Researcher: The target is a transposase from Bacteroidota, possibly just one domain: MKNLHDTLIEITKLTTRIETNYPELYLYLDETPMTIPANNHPDIGIKAMKDYLETLKQLLKHHIETYKNKG

The starting nanobody is: QVQLQESGGGLVQAGGSLRLSCAASGTDFRINMMGWYRQAPGKEREFVAAIINHVLKIYADSVKGRFTISRDNAKNTVYLQMNSLKPEDTAVYYCAVGIIDLETDTPPEYWGQGTQVTVSS

Predicted starting complex, target first:
Amino acid sequence: MKNLHDTLIEITKLTTRIETNYPELYLYLDETPMTIPANNHPDIGIKAMKDYLETLKQLLKHHIETYKNKG
Amino acid sequence: QVQLQESGGGLVQAGGSLRLSCAASGTDFRINMMGWYRQAPGKEREFVAAIINHVLKIYADSVKGRFTISRDNAKNTVYLQMNSLKPEDTAVYYCAVGIIDLETDTPPEYWGQGTQVTVSS
């Protein structure tokens, strides 16, 4: 029983890390709510969550690269 | 030991509104993830909404536009405003919280006792 709940945990950990270490990025995340589809087919809600997690990782990566390069 | 107290459930006519509350106590840690699940008779528990660190709100597609999750910044209390209720929303609604310890990958998971929401047609 690890699907949706485990992905939410990973998102929570990453957003907490971003809040602590990259507050400018955290403020941006406040303005981008995500909707998770609830349906009877497995994994669509989980897929949306995993896509969001990957988006967070890419946003953080690009933020760090921009911060490092532009000071 | 986190204790969760749900309130606000009840009987309401279709099209009506209810506001659920869940207060978390028994911890000094900031609670980073709070949310709501629901379970109708004979069905599996399903996700309704979550709020992560005040900045991320996640809704099941079936409730988007009708339900709003929020939390008190100074308290570990989460709310679910439910508008335009339908008979399909009839279920026991469970508060759920997670506490993220940055030193571990597996934060505790806590559930409330549930509050009954019944929407009559």
């Amino acid at each position: 029983m690890k699907n949706l709940h485990d992905t939410l945990i990973e998102i929570t950990k990453l957003t907490t890390r971003i809040e602590t270490n990259y507050p400018e990025l955290y403020l941006y995340l406040d303005e981008t709510p995500m909707t998770i589809p609830a349906n009877n087919h497995p994994d669509i809600g989980i897929k949306a969550m995993k896509d969001y997690l990957e988006t967070l990782k890419q946003l953080l990566k690009h933020h760090i690269e921009t911060y490092k390069n532009k000071g | 030991q986190v204790q969760l107290q749900e309130s606000g459930g009840g009987l309401v006519q279709a099209g009506g509104s209810l506001r659920l509350s869940c207060a978390a106590s028994g911890t000094d840690f900031r609670i980073n993830m709070m949310g709501w699940y629901r379970q109708a008779p004979g069905k599996e528990r399903e996700f309704v909404a979550a709020i992560i660190n005040h900045v991320l709100k996640i809704y099941a597609d079936s409730v988007k536009g009708r339900f709003t999750i929020s939390r008190d910044n100074a308290k570990n209390t989460v709310y679910l405003q439910m508008n335009s209720l339908k008979p399909e929303d009839t279920a026991v609604y469970y508060c759920a919280v997670g506490i993220i310890d940055l030193e571990t990958d597996t934060p505790p998971e806590y559930w409330g006792q549930g509050t009954q929401v019944t929407v009559s047609s």

Modeller: All structures here, and all judgements that a mutation strengthens, weakens or preserves binding, are computed rather than measured.

Researcher: Numbering the nanobody sequentially, how does D105Y+E109Y bind compared with the starting sequence?

Modeller: About equally in the prediction, so the start remains the parent sequence. Two acidic CDR3 side chains become aromatic, but neither design has a reliable placement on the target.

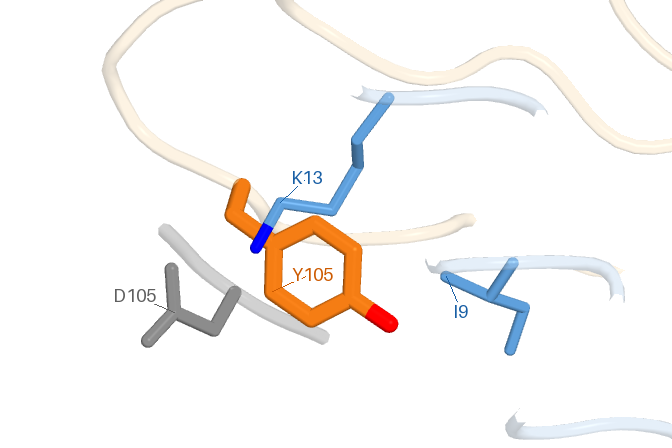
D105Y near target Ile9 and Lys13, with the old side chain gray, the new one orange and target residues blue. In every panel, a dashed line is a polar contact in that particular model; the text follows the consensus of the predictions, so the two can differ.

Researcher: How does T104G+T106I stack up against the parent sequence?

Modeller: Roughly level in predicted binding, and it is not kept. Swapping two CDR3 threonines for flexible glycine and hydrophobic isoleucine leaves the binding mode unresolved.

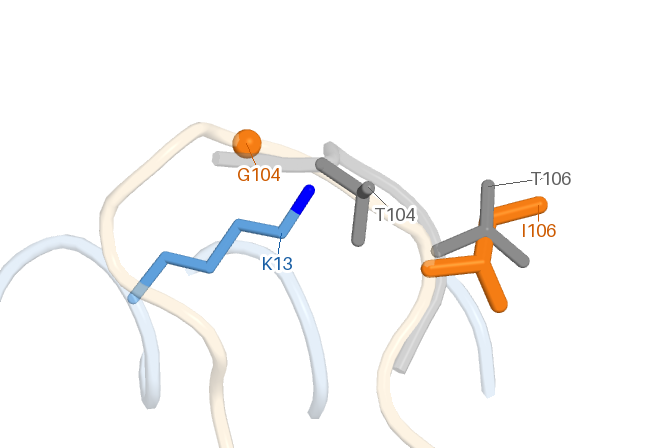
T104G+T106I near target Lys13.

Researcher: If we make I52L+L56F, do we lose affinity?

Modeller: No, predicted affinity is about the same, and the parent sequence stays. Reshaping these two hydrophobic CDR2 side chains gives no trustworthy contacts to interpret.

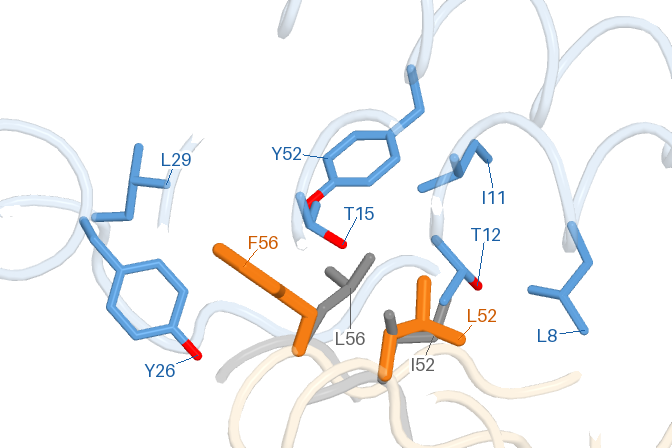
I52L+L56F with target Ile11, Thr12, Thr15 and Tyr52.

Researcher: Describe how I58V+P107L binds.

Modeller: Far more tightly, by prediction, and it becomes the parent sequence. The nanobody now has a defined pose: its CDR2 Val58 rests against target Leu8 and Met49, and its CDR3 Leu107 against target Ile9 and Thr12. A smaller side chain may fit better at 58, while replacing proline may free the loop and add hydrophobic reach. This step cannot separate the two.

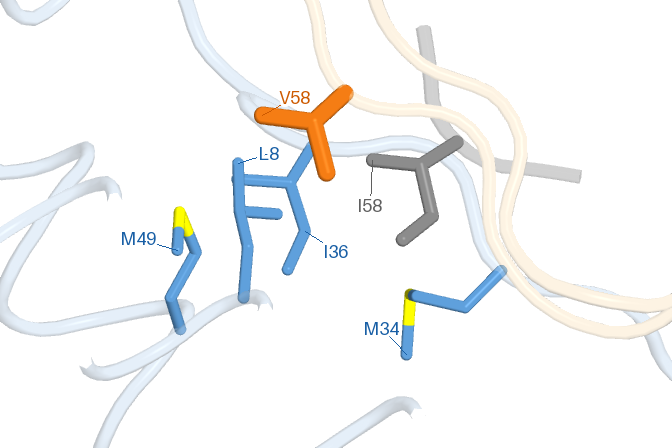
I58V among target Leu8, Met34, Ile36 and Met49.

Researcher: Where does N32S+V55W stand?

Modeller: Behind in predicted binding, so it is dropped. In CDR1, Ser32 keeps asparagine's hydrogen bond to target Thr16. In CDR2, Trp55 retains valine's contacts and adds target Asp30, Pro33 and Tyr52. However, binder Asn53 and His54 lose hydrogen bonds to target Thr16 and Tyr26, and binder Leu56 leaves target Ile11. The bulky ring may displace its neighbours.

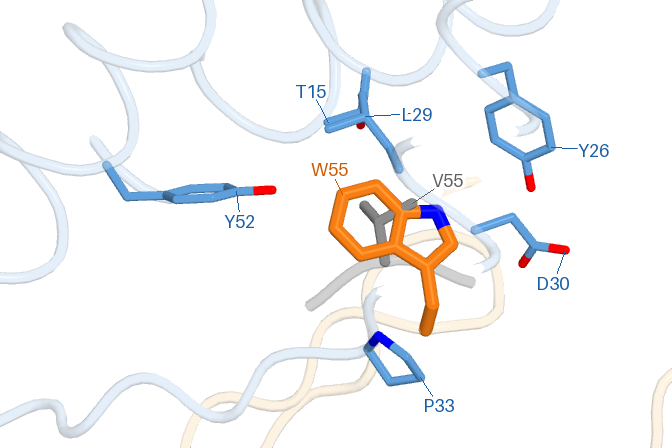
V55W with target Tyr26, Leu29, Asp30, Pro33 and Tyr52.

Researcher: Does N32D+I100V cost affinity?

Modeller: No, predicted affinity rises, and both mutations carry forward. Binder Asp32 keeps the hydrogen bond to target Thr16 and now packs against it too, despite the like charge of target Glu19 nearby. CDR3 Val100 adds target Thr12 to isoleucine's partners, Lys13 and Thr16. Binder Met33, Arg45 and Leu102 also gain packing, suggesting a closer overall fit, although binder His54 loses a backbone hydrogen bond.

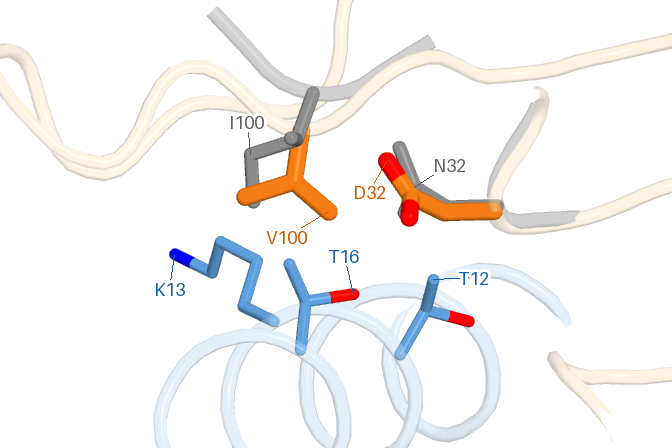
N32D+I100V beside target Thr12, Lys13 and Thr16.

Researcher: How does D32L+I52Y bind by comparison?

Modeller: Far more weakly in the model, with no dependable pose, so it is rejected. Binder Leu32 cannot supply aspartate's side-chain hydrogen bond to target Thr16, and tyrosine may be too large where binder Ile52 meets target Ile11 and Thr12.

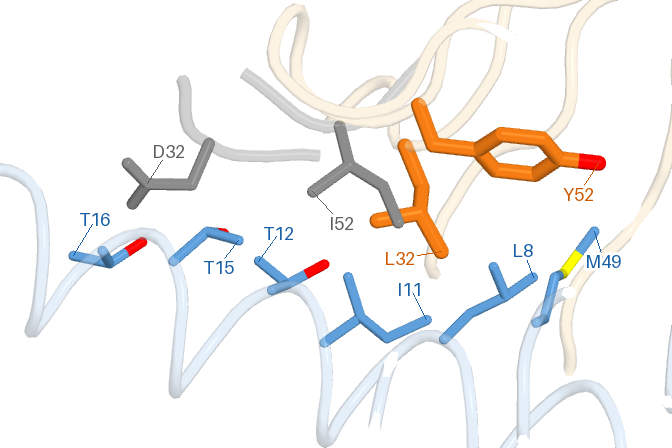
D32L+I52Y with target Ile11, Thr12, Thr15 and Thr16.

Researcher: How does D32S+M33Q+I52L+N53H stack up?

Modeller: Far behind in predicted binding, and it is set aside. In the parent sequence, these CDR1 and CDR2 residues pack against target Ile11 and Thr12 and hydrogen-bond to target Thr15 and Thr16. Changing them together may disrupt the fit to that helix, but the variant's placement is too uncertain to assign blame.

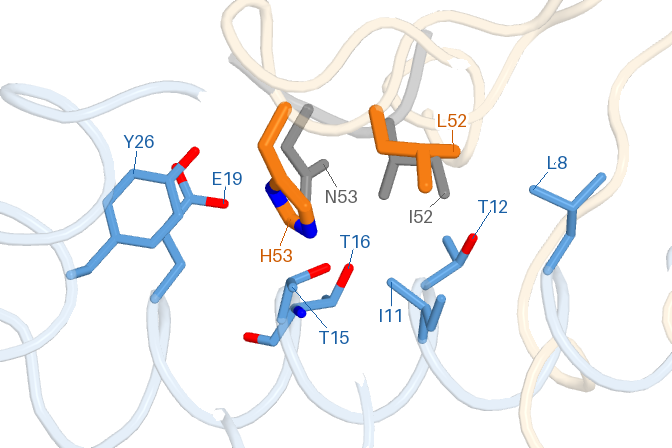
I52L+N53H, with the variant laid onto the earlier pose, near target Ile11, Thr12, Thr15 and Thr16.

Researcher: With V100I+L102E, do we lose affinity?

Modeller: Yes, predicted affinity falls sharply, so neither stays. Binder Leu102 lies against target Thr16, Arg17 and Thr20, whereas glutamate finds no lasting partner, even though arginine is oppositely charged. Binder Ile100 loses target Thr12. The pose shifts, adding backbone bonds to the target's strand but separating binder Asp32 from target Thr16. Nonpolar packing may matter more than charge here.

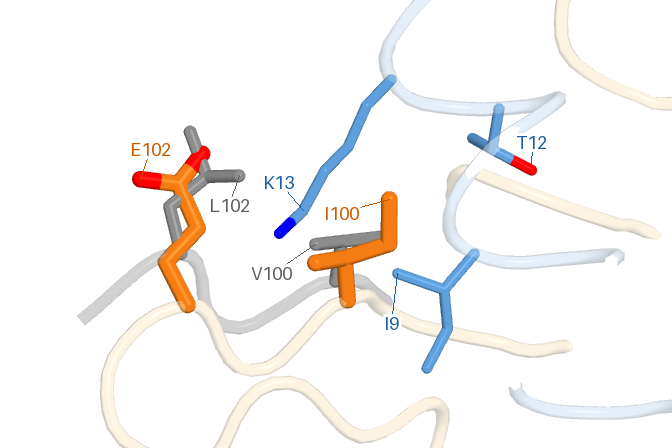
V100I+L102E, with the old binder laid onto the new pose, near target Ile9, Thr12 and Lys13.

Researcher: Describe the binding of L102D+T106E.

Modeller: It is predicted to be weaker, and the parent sequence stands. Binder Asp102 likewise gives up leucine's contacts, while residue 106 only grazes target Lys13 before and after. Two framework contacts also disappear. The repeated pattern suggests that an acid suits position 102 poorly.

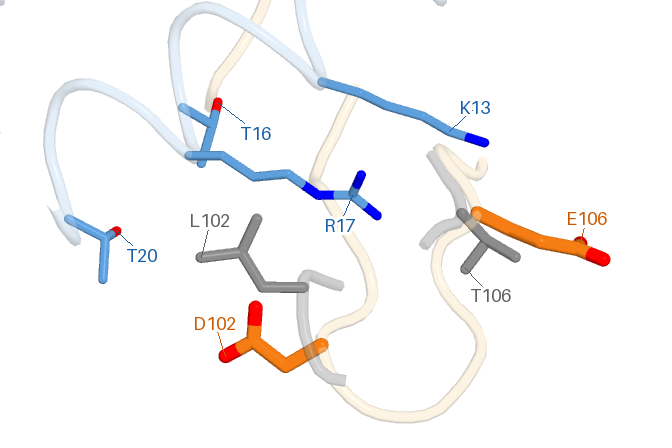
L102D+T106E with target Lys13, Thr16, Arg17 and Thr20.

Researcher: How does N53V+H54D fare against the parent sequence?

Modeller: It comes out ahead in predicted binding and is adopted. CDR2 residue 53 trades hydrogen bonds to target Thr15 and Thr16 for packing against Thr15 and Tyr26, whose methyl group and ring plausibly suit valine. Binder His54 makes only glancing contact, and its replacement sits near target Asp30, a like-charge pairing that hardly explains a gain. Binder Met33, Tyr37 and Leu107 add packing, while binder Val55 loses target Thr15.

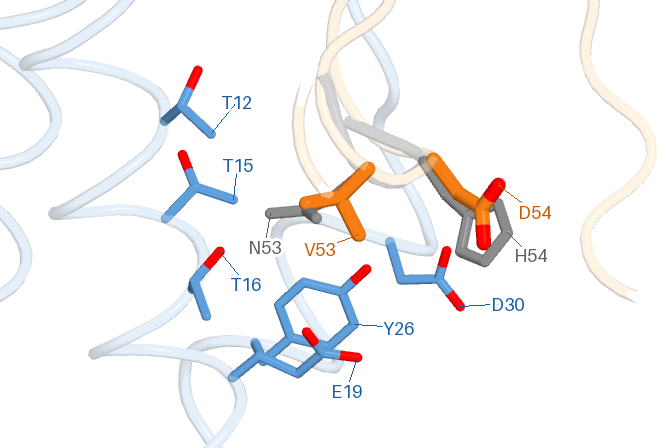
N53V+H54D near target Thr15, Thr16, Tyr26 and Asp30.

Researcher: If we make K57P+V58I, does affinity drop?

Modeller: Yes, steeply in the prediction, so both are discarded. Binder Lys57 pairs its backbone with target Met34 and Ile36. Proline has no amide hydrogen to donate, and the Ile36 bond disappears, as does the bond from binder Val55 to target Met34. Binder Ile58 also exchanges target Met49 for Met34. Broken strand pairing is a likely cause, though not an isolated one.

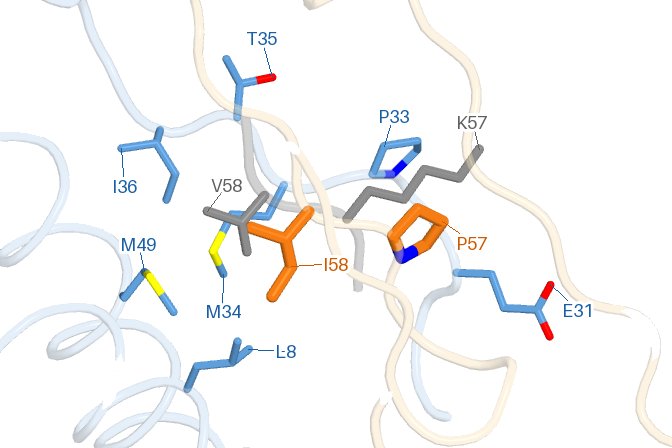
K57P+V58I with target Pro33, Met34, Ile36 and Met49.

Researcher: How does I52V+D54E+Y59E+L107F bind?

Modeller: More tightly, as modelled, and it becomes the parent sequence. Binder Val52 adds target Ile11 to Thr12 and Thr15. Binder Glu54 remains near target Asp30, and binder Glu59 preserves tyrosine's packing against target Thr35 and backbone bonds to Ile36 and Ala38. Binder Phe107 covers target Ile9 and Thr12 but loses Lys13. Elsewhere, new packing against target Asn40 and Thr35 accompanies lost polar bonds to target Arg17, so no single cause stands out.

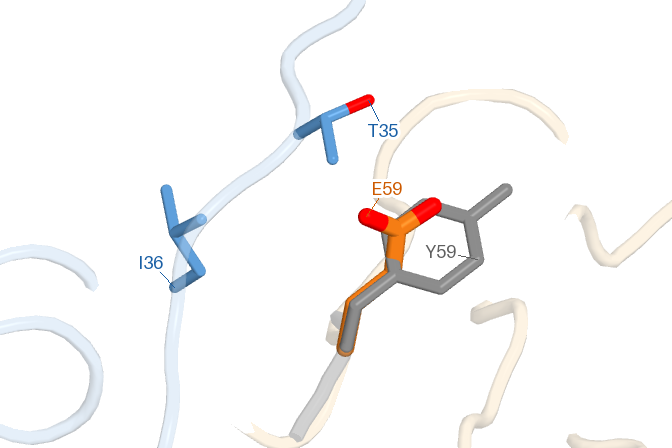
Y59E beside target Thr35 and Ile36.

Researcher: Where does R30W+E59D rank?

Modeller: Behind on computed binding, so it is not retained. CDR1 Arg30 forms a salt bridge with target Glu19, while tryptophan makes no stable contact. Binder Asp59 keeps the backbone bonds but, perhaps because it is shorter, stops packing against target Thr35. Either loss could contribute.

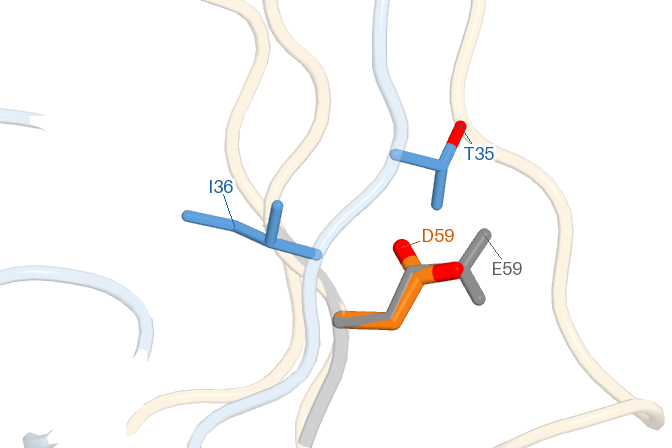
E59D beside target Thr35 and Ile36.

Researcher: Do we give up affinity with D32L+L56I?

Modeller: Yes, the predicted loss is large, and the pair is dropped. The pose becomes uncertain. Binder Leu32 again removes a hydrogen-bonding group facing target Thr16. Binder Leu56 nestles among target Ile11, Met34, Ile36 and Tyr52, where isoleucine, branching nearer the backbone, may fit poorly.

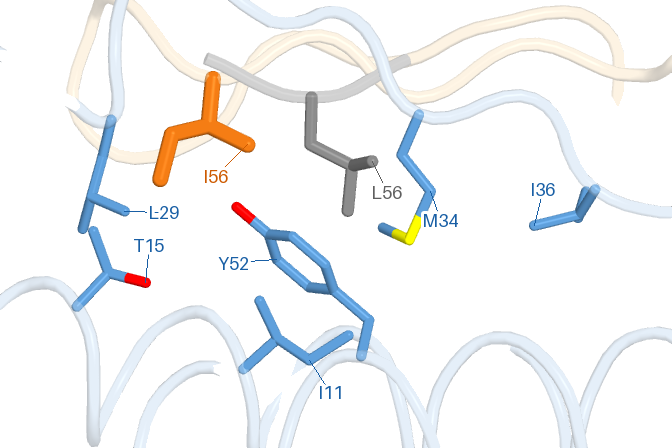
L56I among target Ile11, Met34, Ile36 and Tyr52.

Researcher: Describe how R30N+M33L+V52I+F107Y binds.

Modeller: Much more weakly, by prediction, leaving the parent sequence unchanged. Binder Asn30 loses the salt bridge to target Glu19, and binder Leu33 keeps target Thr12 but not Leu8. Binder Tyr107, with its added hydroxyl, exchanges target Thr12 for Lys13, while binder Ile52 keeps valine's partners. Framework contacts also rearrange, so several losses may add up.

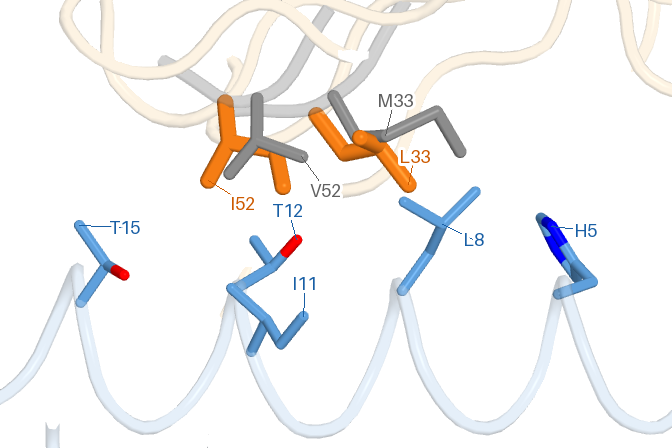
M33L+V52I with target Leu8, Ile11, Thr12 and Thr15.

Researcher: How does L56I+K57R stack up?

Modeller: Far behind in predicted binding, and it is rejected. Binder Ile56 keeps target Tyr52 and reaches Thr15, but leaves Ile11, Met34 and Ile36. Binder Arg57 touches target Pro33 instead of Thr35 and loses the backbone bond to Ile36. Both mutations look conservative, which suggests that this site depends on exact shape.

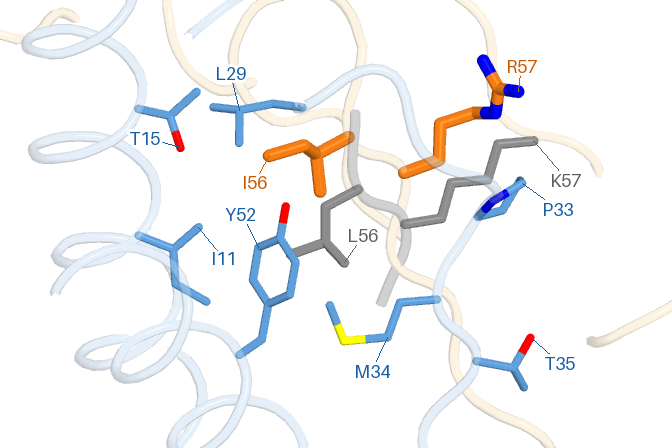
L56I+K57R with target Ile11, Thr15, Pro33, Met34 and Tyr52.

Researcher: If we make D32F+V53L+L56R+L102K, do we lose affinity?

Modeller: Yes, predicted affinity falls greatly, and the variant is discarded. No credible pose emerges. Charges replace the binder's packing leucines at 56 and 102, its Phe32 lacks a hydrogen-bonding side chain for target Thr16, and its Leu53 adds bulk where valine meets target Thr15 and Tyr26. Any of these could be responsible.

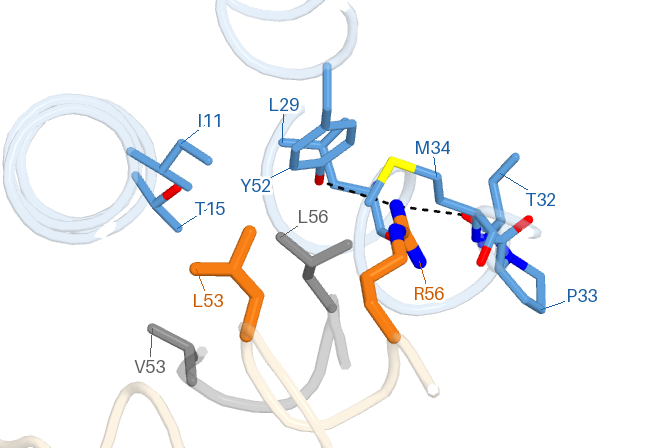
V53L+L56R near target Ile11, Thr15, Met34 and Tyr52.

Researcher: Which design is best overall?

Modeller: The one carrying N32D+I52V+N53V+H54E+I58V+Y59E+I100V+P107F, which has a confidently modelled interface and far better predicted binding than the start: QVQLQESGGGLVQAGGSLRLSCAASGTDFRIDMMGWYRQAPGKEREFVAAIVVEVLKVEADSVKGRFTISRDNAKNTVYLQMNSLKPEDTAVYYCAVGIVDLETDTFPEYWGQGTQVTVSS

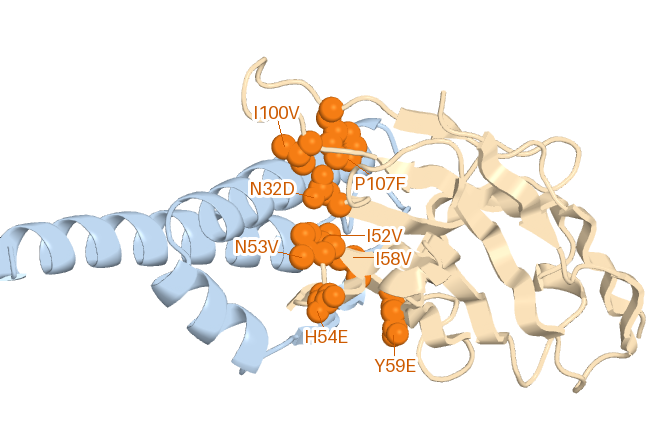
The final complex, with the target pale blue, the binder pale orange and side chains that differ from the start as orange spheres.

Researcher: What does this target want from a binder?

Modeller: The predictions favor engaging both its strand and its first helix. Binder residues 55, 57, 59 and 61 pair their backbones with target Met34, Ile36 and Ala38. Around that pairing, the preferred binder has leucine at 56, compact valines at 52, 53, 55 and 58, and enough length at 59 to reach target Thr35.

Along the helix, the predictions favor hydrophobic packing from binder Met33, Val100, Leu102 and Phe107, a small polar residue such as binder Asp32 facing target Thr16, and binder Arg30 opposite target Glu19. Framework Tyr37 and Phe47 extend the contact to target His5 and Leu4.

They disfavor designs with proline at binder position 57, isoleucine at 56, charges at 56 or 102, large aromatics at 52 or 55, hydrophobic residues at 32, or no arginine at 30. Because every step combines mutations, each single-position preference remains an inference.